Q: An arginine juts from a loop at this site, with another arginine beside it and proline-rich loops nearby. The target is the putative DNA processing protein DprA from Heliobacteriaceae.

Target sequence: MTHPPALSERDSWIALSALPGIGPRRFYALLGHFGTARNAWLAADERWDGVAGLSRQGWERTLQARRRADRVTVLLRRLTQGDIAAVLLIDEQYPALLRSIPDPPPVLYVRGKLTAEDESAFAIVGTRKPSAYGVKACAAIARDLAQHGRTVVSGMARGIDGIAHQSALEAGGRTIAVLAGGVDVIYPPEHGKLASRIVEQGALVSEYPPGKRPEPGTFPVRNRIISGLSNGVIVVEAGEKSGALITADQALEQGRDVFAVPGPITLPQSIGTNRLIQQGAKLVITVEDILDEVQRQLTLPLSAPAHSSDEQLSENRLSSDQSEAERRILEILDWEPRSADELAARLGLSGSEVAAALTLLELKGRVQMERGGGFVAV

Starting minibinder, 68 residues: MSELTEEEKEEIAEYRKFLEESRALLEKLLQSDNPRERKYAEHMLPEVTEDLEYYVALEKNPDAYRKR

The predicted pose of the binder on its target:
Amino acid sequence: MTHPPALSERDSWIALSALPGIGPRRFYALLGHFGTARNAWLAADERWDGVAGLSRQGWERTLQARRRADRVTVLLRRLTQGDIAAVLLIDEQYPALLRSIPDPPPVLYVRGKLTAEDESAFAIVGTRKPSAYGVKACAAIARDLAQHGRTVVSGMARGIDGIAHQSALEAGGRTIAVLAGGVDVIYPPEHGKLASRIVEQGALVSEYPPGKRPEPGTFPVRNRIISGLSNGVIVVEAGEKSGALITADQALEQGRDVFAVPGPITLPQSIGTNRLIQQGAKLVITVEDILDEVQRQLTLPLSAPAHSSDEQLSENRLSSDQSEAERRILEILDWEPRSADELAARLGLSGSEVAAALTLLELKGRVQMERGGGFVAV
Amino acid sequence: MSELTEEEKEEIAEYRKFLEESRALLEKLLQSDNPRERKYAEHMLPEVTEDLEYYVALEKNPDAYRKR
């Protein structure tokens, strides 16, 4: 009989999220069922039956990987090298915009540095084969965003993505590349030097652990993080069928703005962008069209004023257990709606602590946001 | 000046193979019962095909690599 090694709650989050077959939805279902990641990590195989609608046999591949634990041990050891950080949903440094999407990654792997300035980020996406016009338009928009202190987010693909990153860097700005594999697995091959420069002036980020090679199925999953990190998505050029249009759709589902650069009706690379404009995307002539439109459309549904409450209450706070914060919130909540601000005040918690706890409780199915922004127990 | 290093040649070949595998998977997904998978394949297959053509051409004429 083999069983997994005991881990801290933090290491259990990382370990559980790295098991095969566990995406965000299944991860949060396991947390809801077992209460903590550590409890899920240590639970007997039989107790997984029925979680997230899967039989014990449906979990077998995942459970076999948990029993072996060798890849988790390698992962945790790799993270001790310090050049790649694991940022958990519950960590204060987890990007607030990303926390608010429907399926936030439980763990975000970061090579380089995320900063508070990134909260004003915009994504630039587009075709892998831009026209000469598209190259110039992308470079100008990325440069101008960077010069206004806005982090440029993209996927480091060939074409528009690469131009956006390079132009932001050349303007002295920050840029974040969202990868569909581990942050140490660089693709396409010609972007190795670009990746190194991004690490110096921004970050490579991924939902996938170090060493994970990209797969065709990881690219659409990755795109939700490009839009999820961003106040809006700018599509510079896209043909009629383009992955950039998938990212634009995801932005709309996340309540983020969509901007598009217009082009000649005879240019194949402008078909997708012109259609986005017809569908209500904002036409971009200059960076001012982007900056004037910006409003944080989705703060966390939890409405926690993280920085203002956190600073005024931080000296009085004891170190808090995330499970304890969740439990205390559940003790207060019933069917009468209560705001996140009210919960923070009653419990003596920072806005960020309450926001993280409420987000997690909602993902676990234990609380629900009502119309008007209050929360109730489910 | 236009020559690829041996390391660069290996990286390009590995990525080309990945693109070939990706194209094969996307071609299967065009016939999937899942409409989300079909939409994904419809949008990604032209781009993967174009990338594959680019890297095949790059292997034949390395000057294209330097332009990115």

How do the two meet?

A: Every structure and outcome here is a computed prediction, with nothing measured in the laboratory. The binder's first helix lays Y15 and F18 against the target loops around P189 and P216. Its second helix offers acidic side chains to the target's R128, K129, R158 and K241. Each variant is compared with the parent, meaning the best design so far.

Q: What does Y55M do, in the second helix?

A: It is predicted to weaken binding greatly. The parent's Y55 rests against the target's P189 and E190 and hydrogen-bonds to E190, whereas the variant has no reliable placement. Methionine lacks both ring and hydroxyl, so either loss could be responsible.

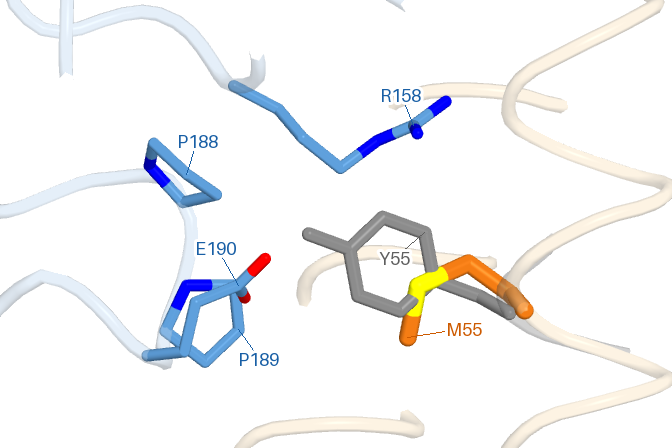
Y55M overlaid on the parent's pose near target R158, P188, P189 and E190, with the old side chain gray, the new one orange and target residues blue. Only one of the repeated predictions is pictured each time, with dashes for its possible hydrogen bonds; some don't hold up in repeat predictions, and the text doesn't count them.

Q: And E11L+D51T, one change in each of those helices?

A: Predicted affinity falls sharply. In the parent, E11 touches the target's P189, and D51 forms salt bridges with its R128 and R158. The variant's position is uncertain. Neutral threonine cannot balance those arginines, a plausible cause, though E11L may contribute.

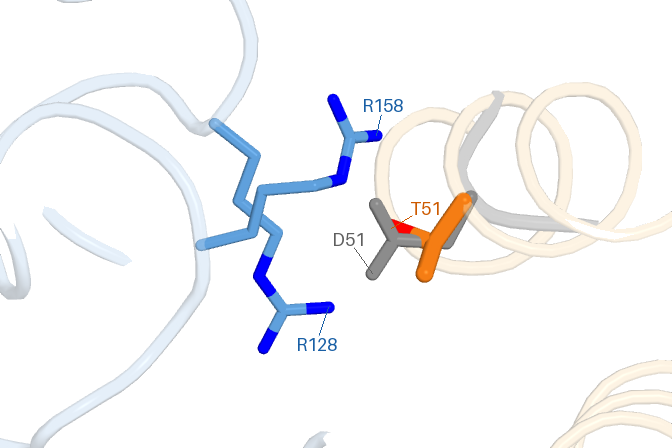
D51T on the parent's pose, beside target R128 and R158.

Q: How does E11G+E47Q fare?

A: The modelled interaction gets weaker, and no dependable arrangement emerges. The parent's E47, in the second helix, hydrogen-bonds to target S242 and the backbone of G243. Glutamine may suit that spot less well without the charge, while glycine removes the side chain touching target P189 and may loosen the first helix.

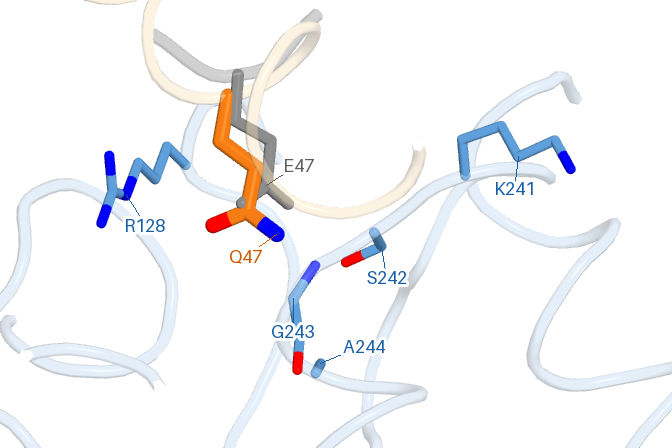
E47Q on the parent's pose, among target R128, K241, S242 and G243.

Q: What about F18A+E50T?

A: The modelled interface deteriorates badly. The parent's F18 nestles against target P214, E215, P216 and F219, and its E50 pairs with target K129. The variant cannot be placed with confidence. It gives up a broad nonpolar contact and a charge together, so their costs cannot be separated.

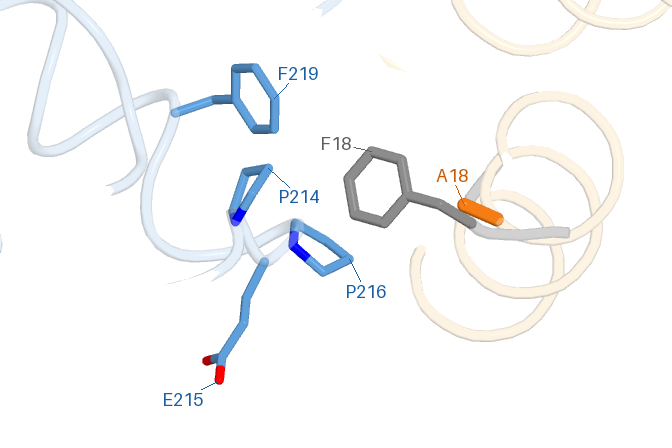
F18A on the parent's pose, facing target P214, E215, P216 and F219.

Q: What happens with H43L, in the second helix?

A: Predicted affinity is essentially unchanged, so the parent stays. Histidine lies against target K241, S242 and I246; leucine keeps K241 and I246 but leaves S242. Elsewhere, binder F18 reaches target Y187, and binder M44 reaches I246. Histidine's polar ring appears dispensable here.

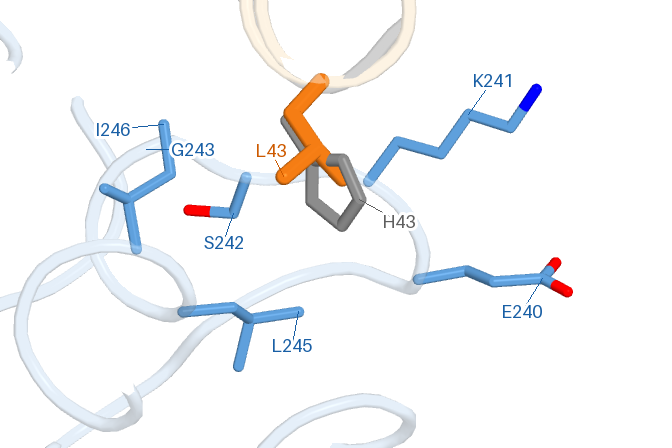
H43L beside target K241, S242, L245 and I246.

Q: And E14K+Y54R?

A: This pair is predicted to diminish binding severely. The parent's E14, in the first helix, only grazes target R213, while Y54, in the second, leans on target R158. The variant has no settled position. Both changes bring positive charge toward arginines, so repulsion is a reasonable guess.

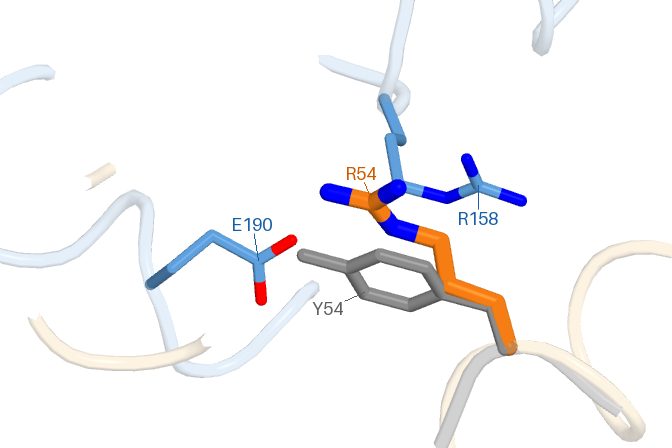
Y54R on the parent's pose, near target R158 and E190.

Q: What comes of Y15G+F18E+Y65F?

A: The modelled interaction gets much weaker, with no trustworthy fit. The parent's Y15 covers target Y187, P188 and P189, and its F18 covers the patch around P216. Y65, in the third helix, merely brushes target P189 and E190. Aromatic rings sit well against proline, so stripping them from the first helix probably hurts, though no change is isolated.

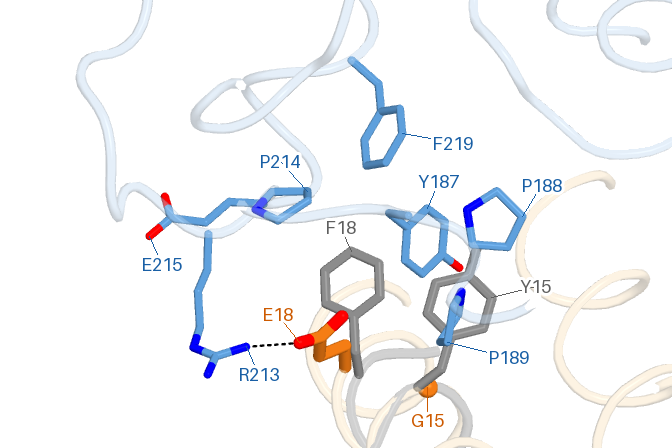
F18E and Y15G with target Y187, P188, P189, P214 and F219.

Q: How about F18A+D51A+Y55E?

A: Predicted affinity falls steeply, and the binder's location becomes unclear. The changes remove the ring next to target F219, the acid between R128 and R158, and the tyrosine bonded to E190. Any of these might account for it.

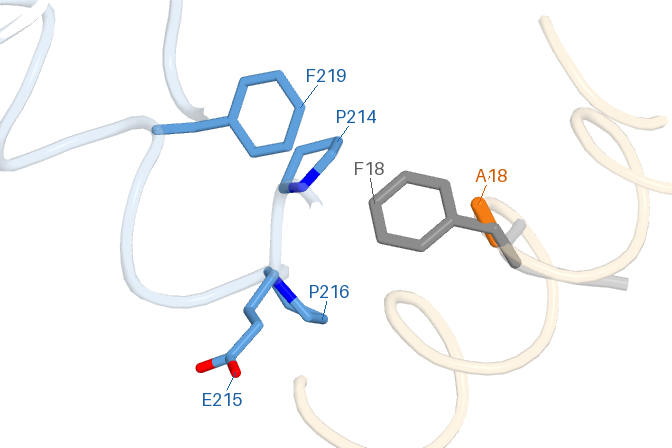
F18A overlaid on the parent's pose, by target P214, E215, P216 and F219.

Q: And E42N+P46A+Y55E, all in the second helix?

A: These are predicted to weaken binding greatly. The parent's E42 makes a salt bridge with target K241, which its P46 skims. No reliable pose shows the new contacts, but asparagine loses that charge pairing, and E55 could repel target E190. The result fits the earlier sensitivity at position 55.

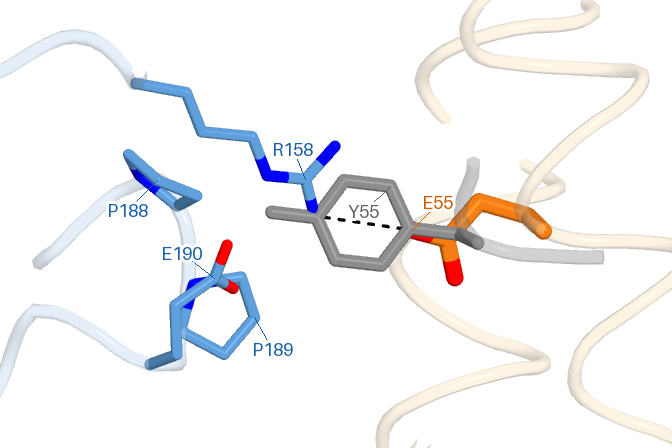
Y55E near target R158, P188, P189 and E190.

Q: What does E47W+D51Y give?

A: The modelled interface deteriorates severely, leaving no credible placement. Bulky rings replace the acids that engage target S242 and G243 and the R128 and R158 pair. Crowding and lost charge in this polar region are both likely explanations.

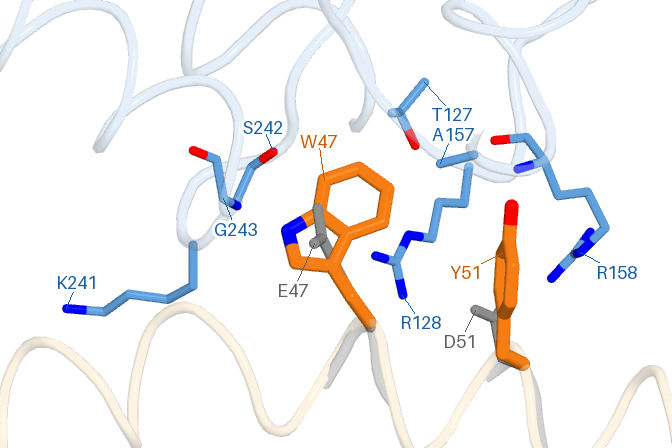
E47W and D51Y on the parent's pose, with target R128, R158, S242 and G243.

Q: What about H43L+E50D+R68G?

A: Predicted affinity rises, and this variant becomes the parent. Binder L43 trades histidine's contact with target S242 for nonpolar L245, keeping K241 and I246. D50 preserves the salt bridge to target K129, and the binder's terminal residue 68 has no lasting contact either way. Binder F18, M44 and P46 gain contacts with target Y187, I246 and K241, respectively. Since H43L alone is neutral, the gain seems to need at least one of the other changes.

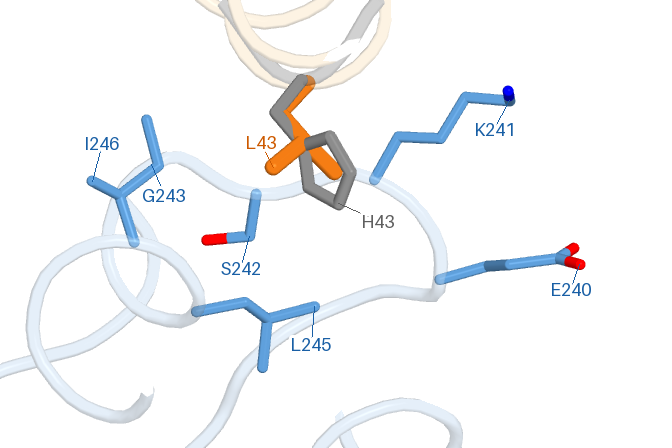
H43L among target K241, S242, G243, L245 and I246.

Q: How does I12V+D50W+Y55F compare with that parent?

A: It is predicted to diminish binding greatly, and its pose is unresolved. The parent's I12, in the first helix, hardly reaches target P189. Tryptophan cannot keep D50's salt bridge with target K129, and phenylalanine lacks the hydroxyl that Y55 offers to target E190. Those polar losses may matter, as may tryptophan's bulk.

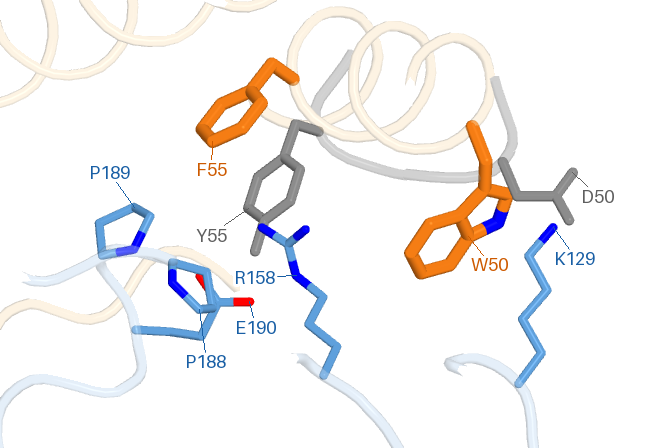
Y55F and D50W with target K129, R158, P189 and E190.

Q: And E11R+E47D?

A: The modelled interaction gets stronger, so both changes carry forward. Where E11 by now only brushes target P189, R11 hydrogen-bonds to the backbone of target I186. D47 keeps the bond to target G243, gives up S242 and lies against R128. The binder's L43 backbone now bonds to the backbone of target S242 and G243, perhaps because the shorter acid lets the helix approach. Binder D50 gains a backbone hydrogen bond with target R158 but loses its K129 salt bridge, and F18 leaves target Y187. Neither change can take sole credit.

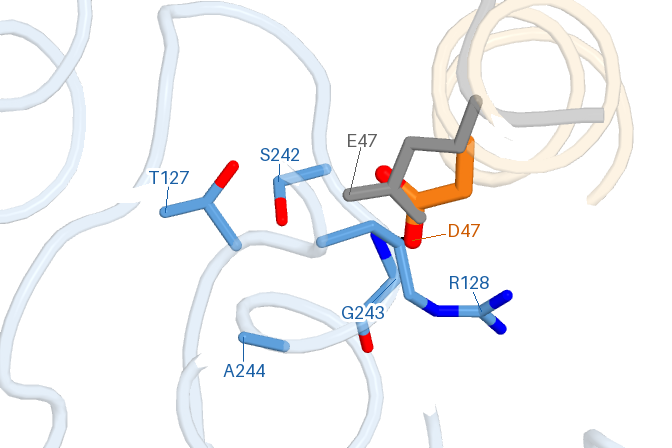
E47D beside target T127, R128, S242 and G243.

Q: What does D51F do?

A: Predicted affinity falls a long way. The parent's D51 sits against target R128 and forms salt bridges with it and R158; the variant finds no convincing position. This lone change suggests that the arginine pair favors a compact acid, consistent with the variants carrying threonine, alanine or tyrosine there.

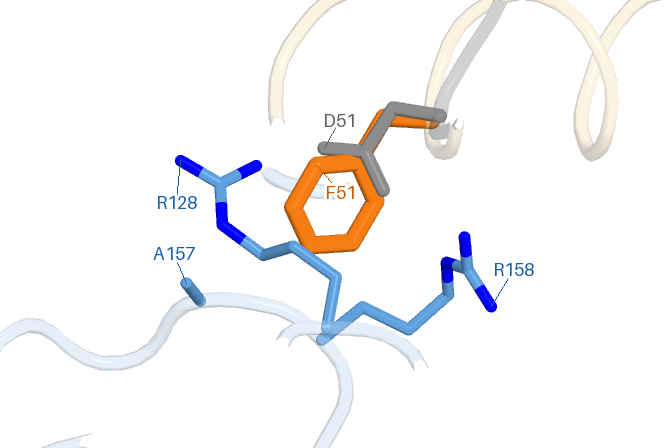
D51F on the parent's pose, next to target R128, A157 and R158.

Q: And R11F?

A: It is predicted to weaken binding. Phenylalanine touches target P189 but cannot supply arginine's hydrogen bond to the I186 backbone, and binder D50 loses its backbone bond with target R158. A long, positively charged donor seems to suit this position better than a ring.

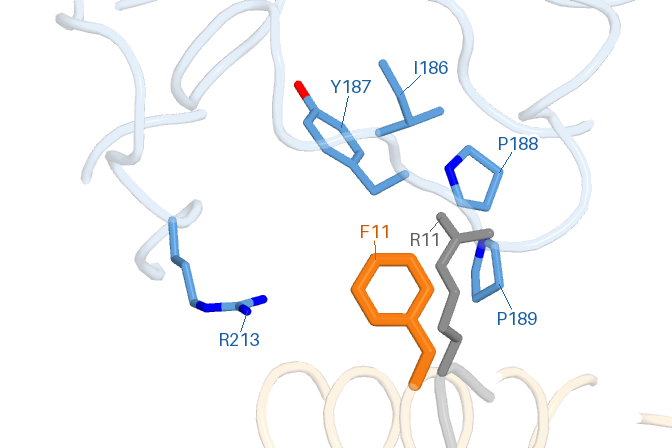
R11F near target I186, Y187, P189 and R213.

Q: What happens with V56P, in the second helix?

A: The modelled interface improves, and the change is kept. Neither valine nor proline holds a contact with the target, so direct contacts do not explain it. Binder L58 now meets target E190, Y65 hydrogen-bonds to the target's P189 backbone, and F18 regains target Y187. Meanwhile, binder D50 loses its backbone bond with target R158, and D51 and Y55 lose their packing against target R128 and P189, respectively. Proline may reshape the end of the helix and reposition its neighbors.

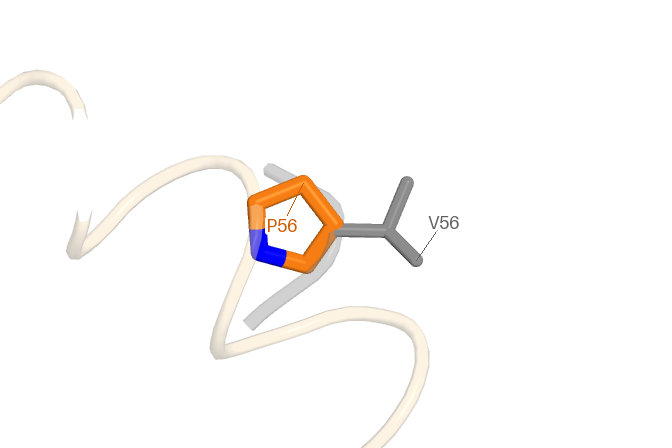
V56P, with no target residue close enough to be drawn.

Q: Which design is best overall?

A: The one carrying E11R+H43L+E47D+E50D+V56P+R68G. Its predicted binding is far stronger than the starting design's, and its interface is modelled with confidence.

Final sequence: MSELTEEEKERIAEYRKFLEESRALLEKLLQSDNPRERKYAELMLPDVTDDLEYYPALEKNPDAYRKG

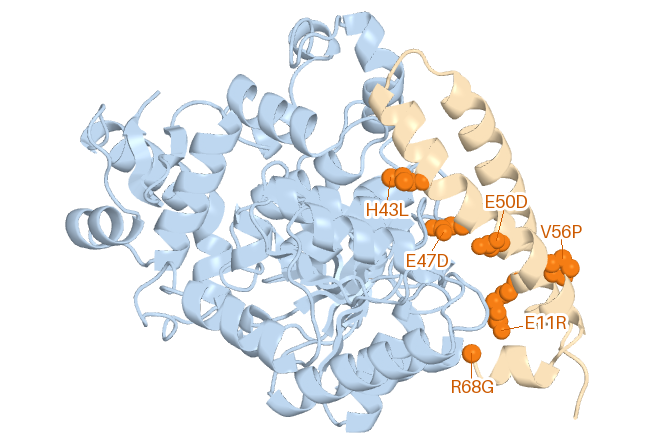
The whole final complex, with the target pale blue, the binder pale orange and side chains that differ from the start as orange spheres.

Q: What does this target want from a binder?

A: The predictions favor aspartate at binder position 51, against target R128 and R158, and tyrosine at 55, bonded to target E190. Single changes support both. Combined changes point, less directly, to aromatic rings at 15 and 18 over the proline-rich loops, tyrosine at 54 against target R158, and short acids at 47 and 50 near target G243 and K129.

Leucine at 43 fits beside target L245 and I246, though it brings no predicted gain alone. Arginine is preferred to phenylalanine at 11, although in the final model it rests on target P189 without the I186 bond. Proline at 56 appears to help indirectly. The predictions disfavor variants that strip the interface of its rings, put bulky aromatics in place of the acids at 47, 50 and 51, or bring positive charge to 14 and 54 together.